User: How does an antibody grip a helical surface where aromatic and aliphatic side chains sit among histidines and charged groups? It has to cover the greasy parts without stranding polar ones away from water. My target is a hemerythrin-like domain-containing protein from Rhizobiaceae, and my binder is an Fv.

Target: MDHLALIEEHLAAAERHVADGERHVAHQREIVAKLEGNGSDTATARQLLSTFEEALAWHIADRDRLIREKLDAIR

Starting binder: VH: EVQLVESGGGLVQPGGSLRLSCAASGFNVLFHRMHWVRQAPGKGLEWVAAIFPFFGWIYYADSVKGRFTISADTSKNTAYLQMNSLRAEDTAVYYCSRGTFLKGFDVWGQGTLVTVSS VL: DIQMTQSPSSLSASVGDRVTITCRASQDNSLPLAWYQQKPGKAPKLLIYSDDKLESGVPSRFSGSRSGTDFTLTISSLQPEDFATYYCQQSSPRGTTFGQGTKVEIK

The two are predicted to dock like this:
């Protein structure tokens, strides 16, 4: 597989992982808000939200790096 | 008290198979990226595989693709490495670790030795 | 793929010396770098994460820095317990790369 084709394959995967991460972060934020609204303990739910936000941030950085690599490969 | 304990290493013939286990305590493997890292005698660290069980993301080093399978059983809070078609160059201490974007690999087990020899 | 070139491969130094170990990434990127210490027969131990952040319980004589693709681990005053091999590490979601290691020997 040539260099550009490999970059494009990895970029497509990174875009899917960003979309998945965004969906899970949004859902987990709703869970935290629901627990706050009924006065329940939020500690575990907030820890999970932090984990998902960190994973999302990593995949966003990966996507942005791959976009830059693609642009460099086209020159 | 976050802890990882590897098991399942041993002596095996080339072409053989072994399954390694990494039992975790003090955190839930479902929500963490888990890694296998190996170190051949007298050599450096080599990353082998990773799994993030919640998302189902699985990645392998090129040197082990098609021969090794990483998995997790979240009900047992344990990650596994199934090693098939073993070669002499797979001889190493195998560590499991937990890694995140922000903190690198912050928890390691003590390792389990795999020796592939005729 | 990211390649990490770590230097030197080994060094000898005296207690009290300032020691500097370097990793060079094959390309300029925004990925964080970590440093590990490994003593014989033991698992690696995280020292520095996110280029320059000290892991809890690690002595303040250890520090990390970044300049472009060059990453540096510094031990400001080498102690006898710092005899070990040091590894740098950079990760992407697809995989992780370690440097080749630097063995630090106490004279």
């Amino acid at each position: 597989m040539d260099h550009l084709a490999l970059i494009e394959e990895h970029l497509a995967a990174a875009e899917r992982h960003v979309a998945d991460g965004e969906r899970h972060v949004a859902h987990q934020r709703e869970i935290v808000a629901k627990l706050e609204g009924n006065g329940s303990d939020t500690a575990t739910a907030r820890q999970l939200l932090s984990t998902f936000e960190e994973a999302l941030a990593w995949h966003i950085a990966d996507r942005d790096r791959l976009i830059r690599e693609k642009l460099d490969a086209i020159r | 008290e976050v802890q990882l304990v590897e098991s399942g290493g041993g002596l095996v013939q080339p072409g053989g198979s072994l399954r390694l286990s990494c039992a975790a305590s003090g955190f839930n493997v479902l929500f963490h990226r888990m890694h296998w890292v190996r170190q051949a005698p007298g050599k450096g660290l080599e990353w082998v595989a990773a799994i993030f069980p919640f998302f189902g993301w699985i990645y392998y080093a090129d040197s082990v693709k098609g021969r090794f399978t990483i998995s997790a059983d979240t009900s047992k809070n344990t990650a596994y490495l199934q090693m098939n078609s073993l070669r002499a160059e797979d001889t190493a201490v195998y560590y499991c670790s937990r890694g995140t974007f922000l903190k690198g690999f912050d928890v390691w087990g003590q390792g389990t030795l795999v020796t592939v020899s005729s | 793929d990211i390649q990490m070139t770590q230097s030197p491969s080994s060094l000898s130094a005296s207690v009290g010396d300032r020691v500097t170990i370097t990793c060079r990434a094959s390309q300029d990127n925004s990925l964080p770098l970590a440093w590990y210490q490994q003593k014989p027969g033991k698992a690696p131990k995280l020292l520095i994460y996110s280029d320059d952040k000290l892991e809890s319980g690690v002595p303040s004589r250890f520090s990390g820095s970044r300049s472009g693709t060059d990453f540096t681990l510094t031990i400001s005053s080498l102690q006898p317990e710092d005899f070990a091999t040091y590894y740098c590490q950079q990760s992407s979601p697809r995989g992780t790369t370690f440097g080749q290691g630097t063995k630090v020997e106490i004279k």

Reply: That depends on the size, shape and charge of each side chain. Every structure and outcome here is a model's prediction, with no laboratory measurement behind it. Numbering is sequential along each chain; binder residues carry VH or VL, and all others are the target's. Each mutant is compared with the parent sequence, meaning the best design so far.

User: What impact does VH W57→S, in CDR-H2, have on binding strength?

Reply: Predicted binding falls sharply. The tryptophan lies against target H17 and H59 and hydrogen-bonds to H17, whereas the serine mutant cannot be placed reliably. Serine probably lacks the reach and flat surface to engage these histidines. The parent sequence stays.

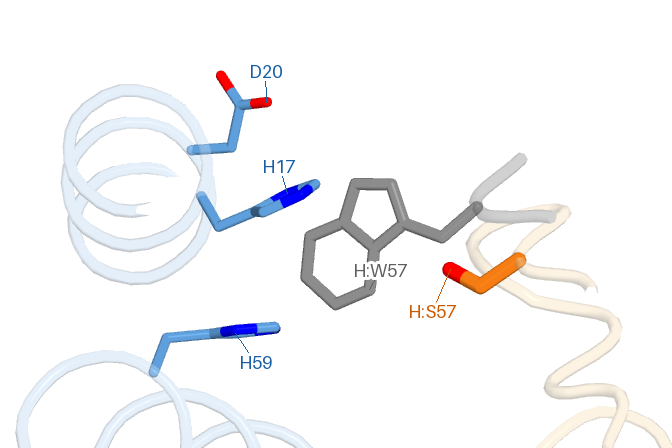
VH W57→S near target H17, D20 and H59, with the old side chain gray, the new one orange and target residues blue. Here and below, any dashes link polar atoms that lie close in one sampled model; some don't hold up in repeat predictions, and the text doesn't count them.

User: Will the target be bound less tightly after VH L102→H, in CDR-H3?

Reply: No, about equally tightly in the prediction. Both side chains rest against target E54, suggesting that this contact accepts a polar ring as readily as a hydrocarbon. Leucine stays.

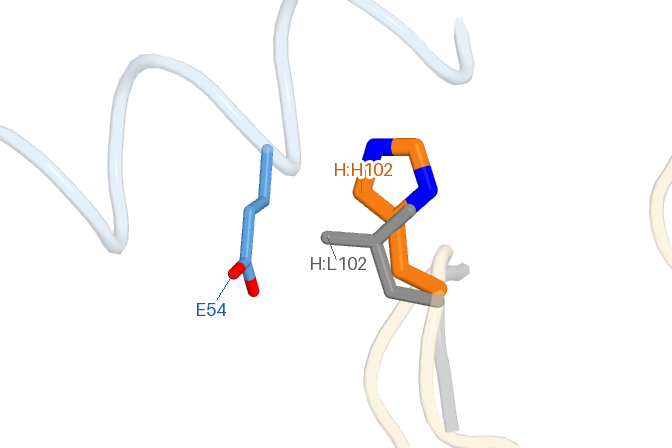
VH L102→H beside target E54.

User: Rank VH F101→N, next door, against the parent sequence.

Reply: The mutant is predicted to bind more strongly. Asparagine touches target W58, just as phenylalanine does, so the contacts leave the gain unexplained. A smaller, polar residue may sit more easily in this setting. VH N101 is carried forward.

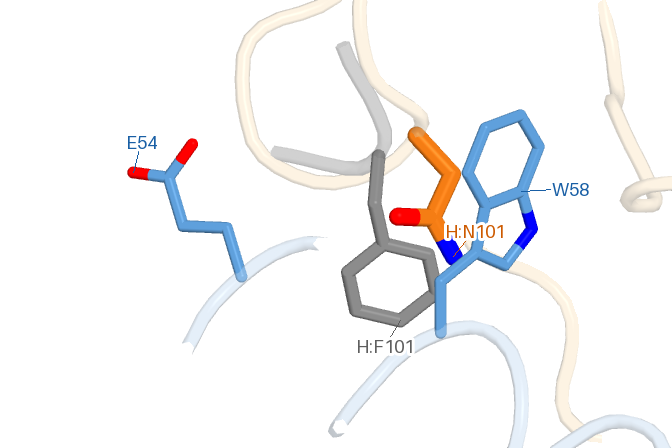
VH F101→N with target E54 and W58.

User: What is the effect of combining VH N101→F, VH L102→E, VH K103→R and VL P93→Y?

Reply: Predicted binding drops steeply, and no dependable complex emerges. In the parent sequence, VH N101 meets W58, VH L102 and more faintly VH K103 meet E54, and VL P93 nestles against W58, H59 and D62. Glutamate might repel E54, and tyrosine might crowd the proline's niche, but neither effect is isolated. None is kept.

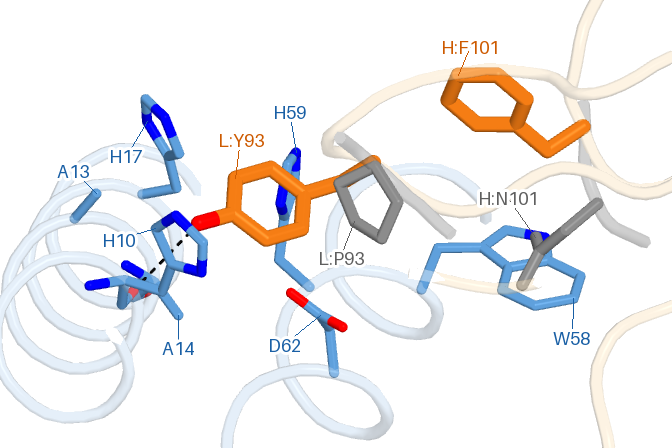
VL P93→Y and VH N101→F, with target residues including W58, H59 and D62.

User: Does VH F52→W, in CDR-H2, loosen binding?

Reply: No, predicted binding is about level. Phenylalanine only grazes target T51 and A55, while the larger indole lies against T51, E54, A55 and W58. VH W57 also gains A55 and VH T100 gains E54. However, VH F31 loses target F52, VH Y59 loses its packing with H17, and VL R94 loses its hydrogen bond to H10. Gains and losses may cancel, and the parent sequence stands.

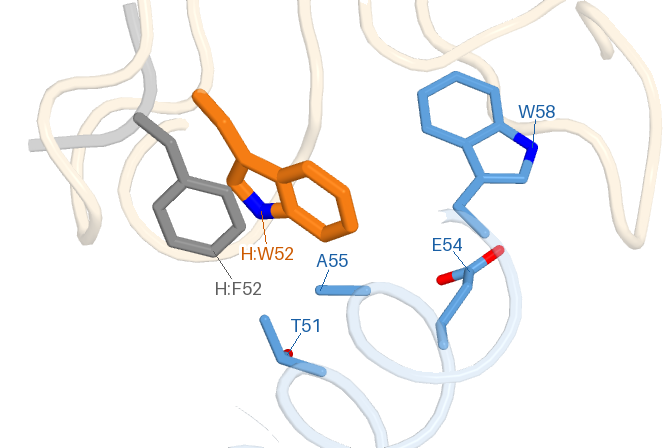
VH F52→W among target T51, E54, A55 and W58.

User: Which binds more strongly, the parent sequence or a mutant with VH F54→I, VH T100→A, VL L31→V and VL R94→Y?

Reply: The parent sequence is predicted to be far stronger, and it stays. The mutant has no trustworthy binding arrangement. Beforehand, VH F54 contacts target H24 and F52, while VH T100 and VL L31 touch only lightly. VL R94 hydrogen-bonds to H10, leans on L66 and forms a salt bridge with D62. Losing that charge pair is a plausible cause, though the replacements cannot be separated.

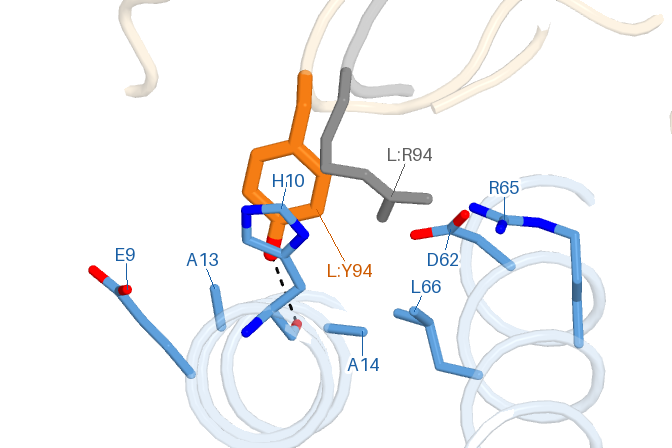
VL R94→Y with target residues including H10, D62, R65 and L66.

User: Identify the impact of VL R94→K alone, in CDR-L3.

Reply: Predicted binding decreases greatly, with no reliable placement of the mutant. Lysine keeps the positive charge, so charge alone seems insufficient. Arginine's broad, flat guanidinium group can donate hydrogen bonds in several directions, which probably lets it serve both H10 and D62 despite the like charge of nearby R65. Arginine stays.

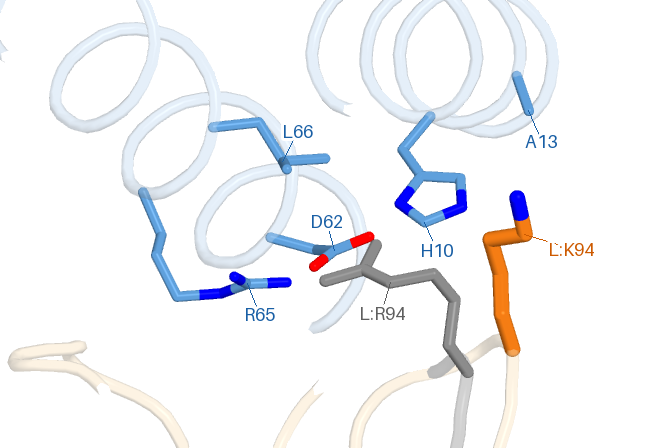
VL R94→K near target H10, D62, R65 and L66.

User: Is the target held less tightly after VH F31→V, VH R33→E, VH F54→Y and VH F55→L together?

Reply: Yes, far less tightly by prediction, and the model finds no convincing complex. The original phenylalanines collectively cover target L48, F52, H24 and D20, while VH R33 lies against W58. The mutant alters that aromatic cover and reverses a charge beside an indole ring. Either could matter, and the whole set is dropped.

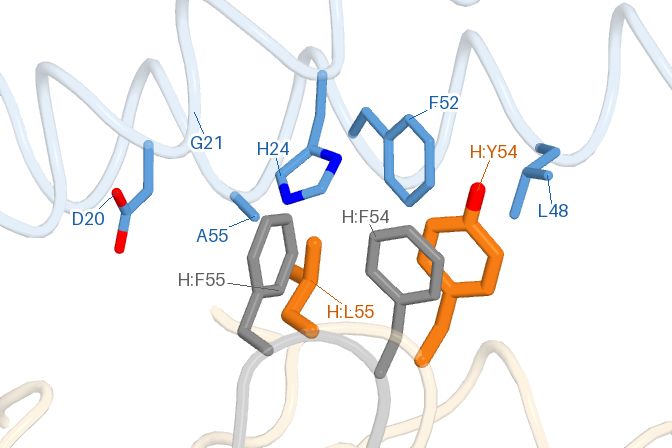
VH F55→L and VH F54→Y with target residues including D20, H24, L48 and F52.

User: How does VH K103→R, in CDR-H3, rank on its own?

Reply: The two look equivalent in the prediction. Lysine just brushes E54, and arginine makes no lasting contact with the target, so little seems to be at stake in this swap. Lysine stays.

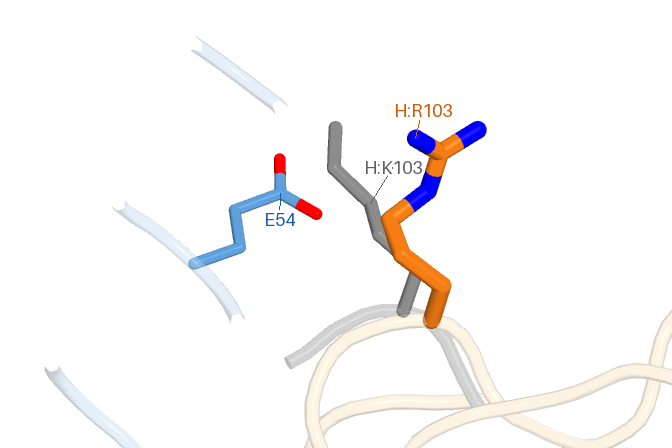
VH K103→R near target E54.

User: What does VH F55→M, in CDR-H2, do to binding strength?

Reply: Predicted strength decreases. Phenylalanine touches target D20, H24 and F52, but methionine retains only H24. A new hydrogen bond from VH R33 to H59 apparently fails to compensate. A flexible chain probably fills this spot less well than a rigid ring, so phenylalanine stays.

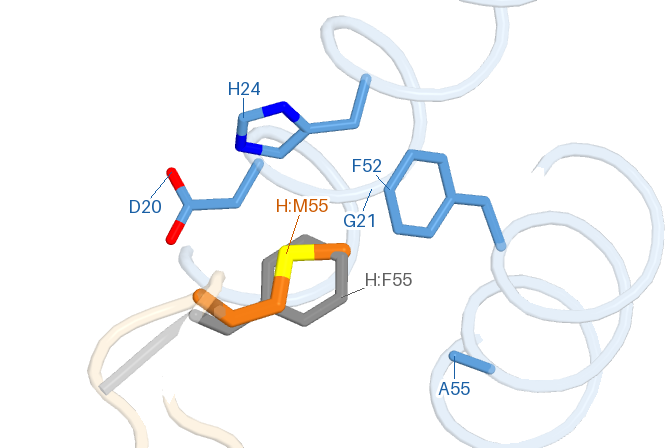
VH F55→M with target residues including D20, H24 and F52.

User: Will VL S92→V, in CDR-L3, weaken the grip?

Reply: No, the prediction is for tighter binding. The contacts don't show why: either residue merely skims W58, D62 and R65, and the mutant loses packing between VH L102 and E54 and between VL R94 and L66. Branched valine might steady the loop. VL V92 joins the parent sequence.

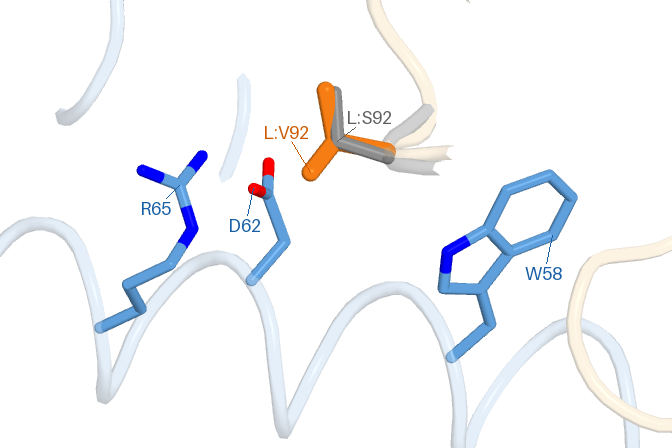
VL S92→V near target W58, D62 and R65.

User: Rank a mutant with VH F31→G, VH F52→Y, VH N101→L and VL R94→L against that parent sequence.

Reply: The parent sequence is predicted to bind far more strongly and is retained. VH G31 gives up L48, and VL L94 touches H10 without hydrogen-bonding to it. A salt bridge that this parent makes between VH K103 and E54 also disappears. VH Y52 does settle against A55, and VH L101 adds A57 and a backbone hydrogen bond to E54. The losses seem to outweigh these gains, though no single replacement can be blamed.

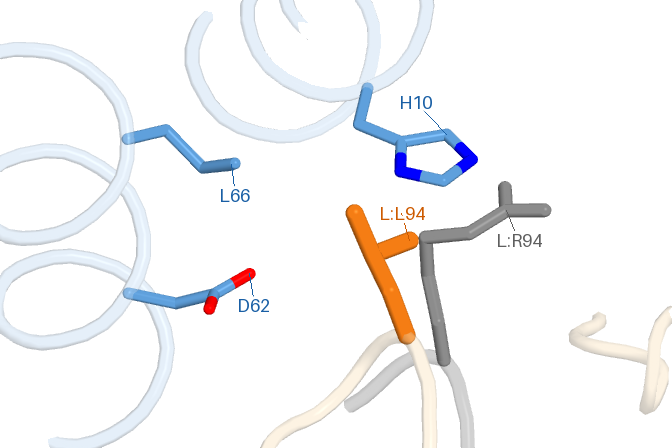
VL R94→L with target H10, D62 and L66.

User: What is the impact of VH N101→F by itself?

Reply: Binding is predicted to weaken. The ring keeps W58 and adds A57, and VL gains contacts with W58, R65 and E69. Yet the hydrogen bond from VH Y59 to H59, the contact of VH T100 with W58 and the VH K103 salt bridge all vanish. In these surroundings the ring may displace its neighbours. Asparagine stays.

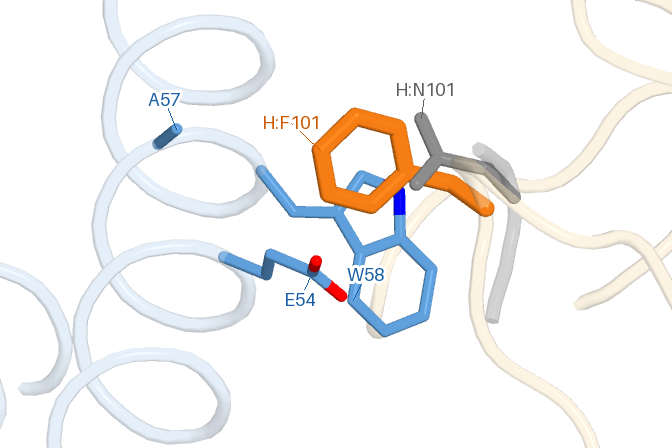
VH N101→F with target E54, A57 and W58.

User: Will binding be looser with VH F31→N, VH Y59→L, VH T100→V and VL D28→E?

Reply: Yes, much looser in the model. VH N31 still meets L48, but offers a polar amide to a greasy side chain. VH L59 loses tyrosine's hydrogen bonds to H17 and H59, VH V100 slips off W58, and VL E28 loses a faint touch with R68. The VH K103 salt bridge goes too. These losses may add up, despite some new contacts elsewhere, and nothing is carried forward.

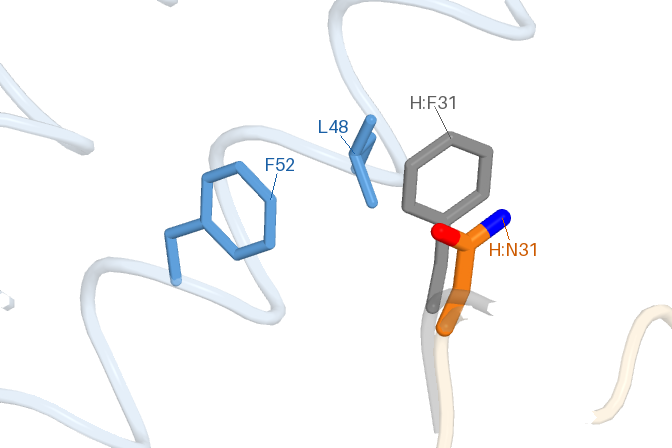
VH F31→N beside target L48 and F52.

User: Which is stronger, VH F55→W or the parent sequence?

Reply: The parent sequence, by a wide predicted margin. Both rings contact target H24 and F52, so the contacts offer no explanation. Taken with the methionine result, this suggests a space suited to a phenyl ring, where indole fits awkwardly. Phenylalanine stays.

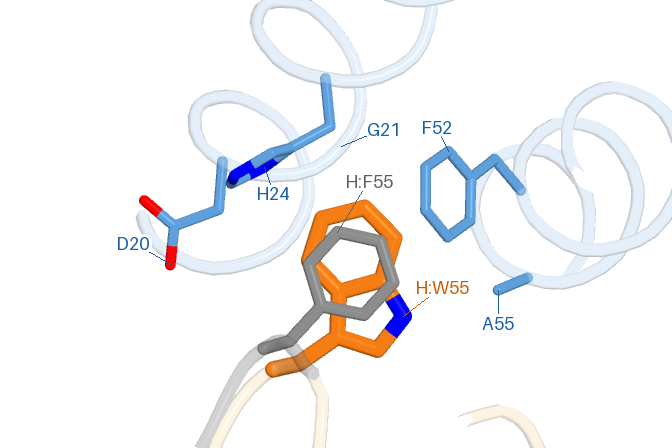
VH F55→W with target residues including H24, F52 and A55.

User: How does VL S91→D, in CDR-L3, affect binding strength?

Reply: Predicted strength falls a long way. Aspartate keeps serine's contact with W58 and adds a backbone hydrogen bond to it. VH F55 gains A55 and VH L102 regains E54, but VH T100 loses W58 and the VH K103 salt bridge breaks. Shielding a carboxylate from water beside the indole is probably costly. Serine stays.

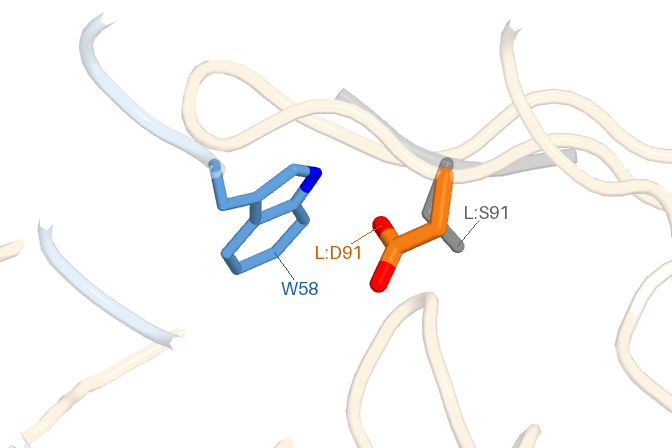
VL S91→D beside target W58.

User: Will the target be bound less tightly after VH F52→W, VH F54→I, VH I58→T and VH N101→F together?

Reply: No, more tightly according to the prediction, and this mutant becomes the parent sequence. VH W52 spreads over T51, E54, A55 and W58. VH F101 extends from W58 to E54, A57 and A61, with a backbone hydrogen bond to E54. VH I54 meets L48 in place of target H24 and F52, while position 58 of VH stays clear of the target. VH F55 trades H24 for T51 and A55, and VH Y59 leaves H17.

Alone, VH F52→W is neutral and VH N101→F unfavorable in the predictions. The replacements may therefore cooperate by shifting the grip toward the helix bearing W58, but none can be credited individually.

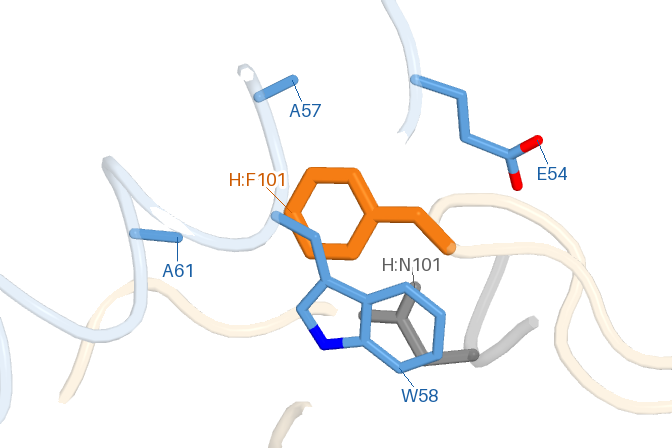
VH N101→F with target E54, A57, W58 and A61.

User: Which design is best overall, and what does this target want from a binder?

Reply: The best is that last mutant: VH: EVQLVESGGGLVQPGGSLRLSCAASGFNVLFHRMHWVRQAPGKGLEWVAAIWPIFGWTYYADSVKGRFTISADTSKNTAYLQMNSLRAEDTAVYYCSRGTFLKGFDVWGQGTLVTVSS VL: DIQMTQSPSSLSASVGDRVTITCRASQDNSLPLAWYQQKPGKAPKLLIYSDDKLESGVPSRFSGSRSGTDFTLTISSLQPEDFATYYCQQSVPRGTTFGQGTKVEIK

It differs from the start by VH F52→W, VH F54→I, VH I58→T and VL S92→V. It is predicted to bind far better than the starting design, with a confidently modelled interface.

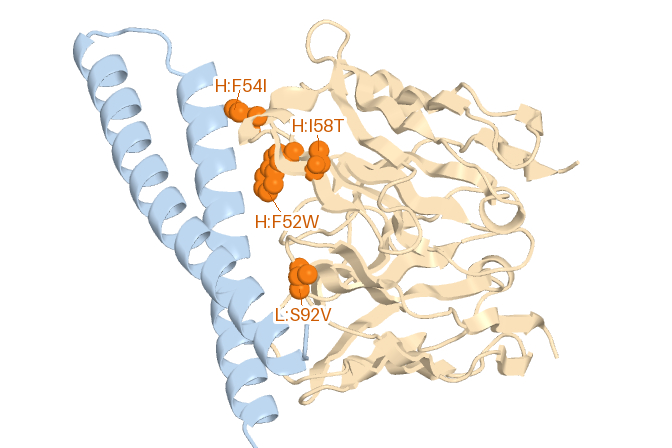
The whole final complex, with the target pale blue, the binder pale orange and side chains that differ from the start as orange spheres.

The predictions favor enclosing target W58, here with VH R33, VH W52, VH F101, VL S91 and VL P93. Position 101 of VH depends on context: asparagine is preferred until phenylalanine arrives with the CDR-H2 replacements. Nearby, VH F31 and VH I54 give L48 hydrophobic cover, and VL V92 joins CDR-L1 against R65.

The clearest preferences are for tryptophan at VH 57 against H17 and H59, phenylalanine at VH 55 against target F52, and arginine at VL 94 between H10 and D62. VH 102 and VH 103 tolerate the single replacements tried. The predictions argue against shrinking VH W57 to serine, putting methionine or tryptophan at VH 55, treating lysine as a stand-in for VL R94, or placing a negative charge at VL 91 beside W58.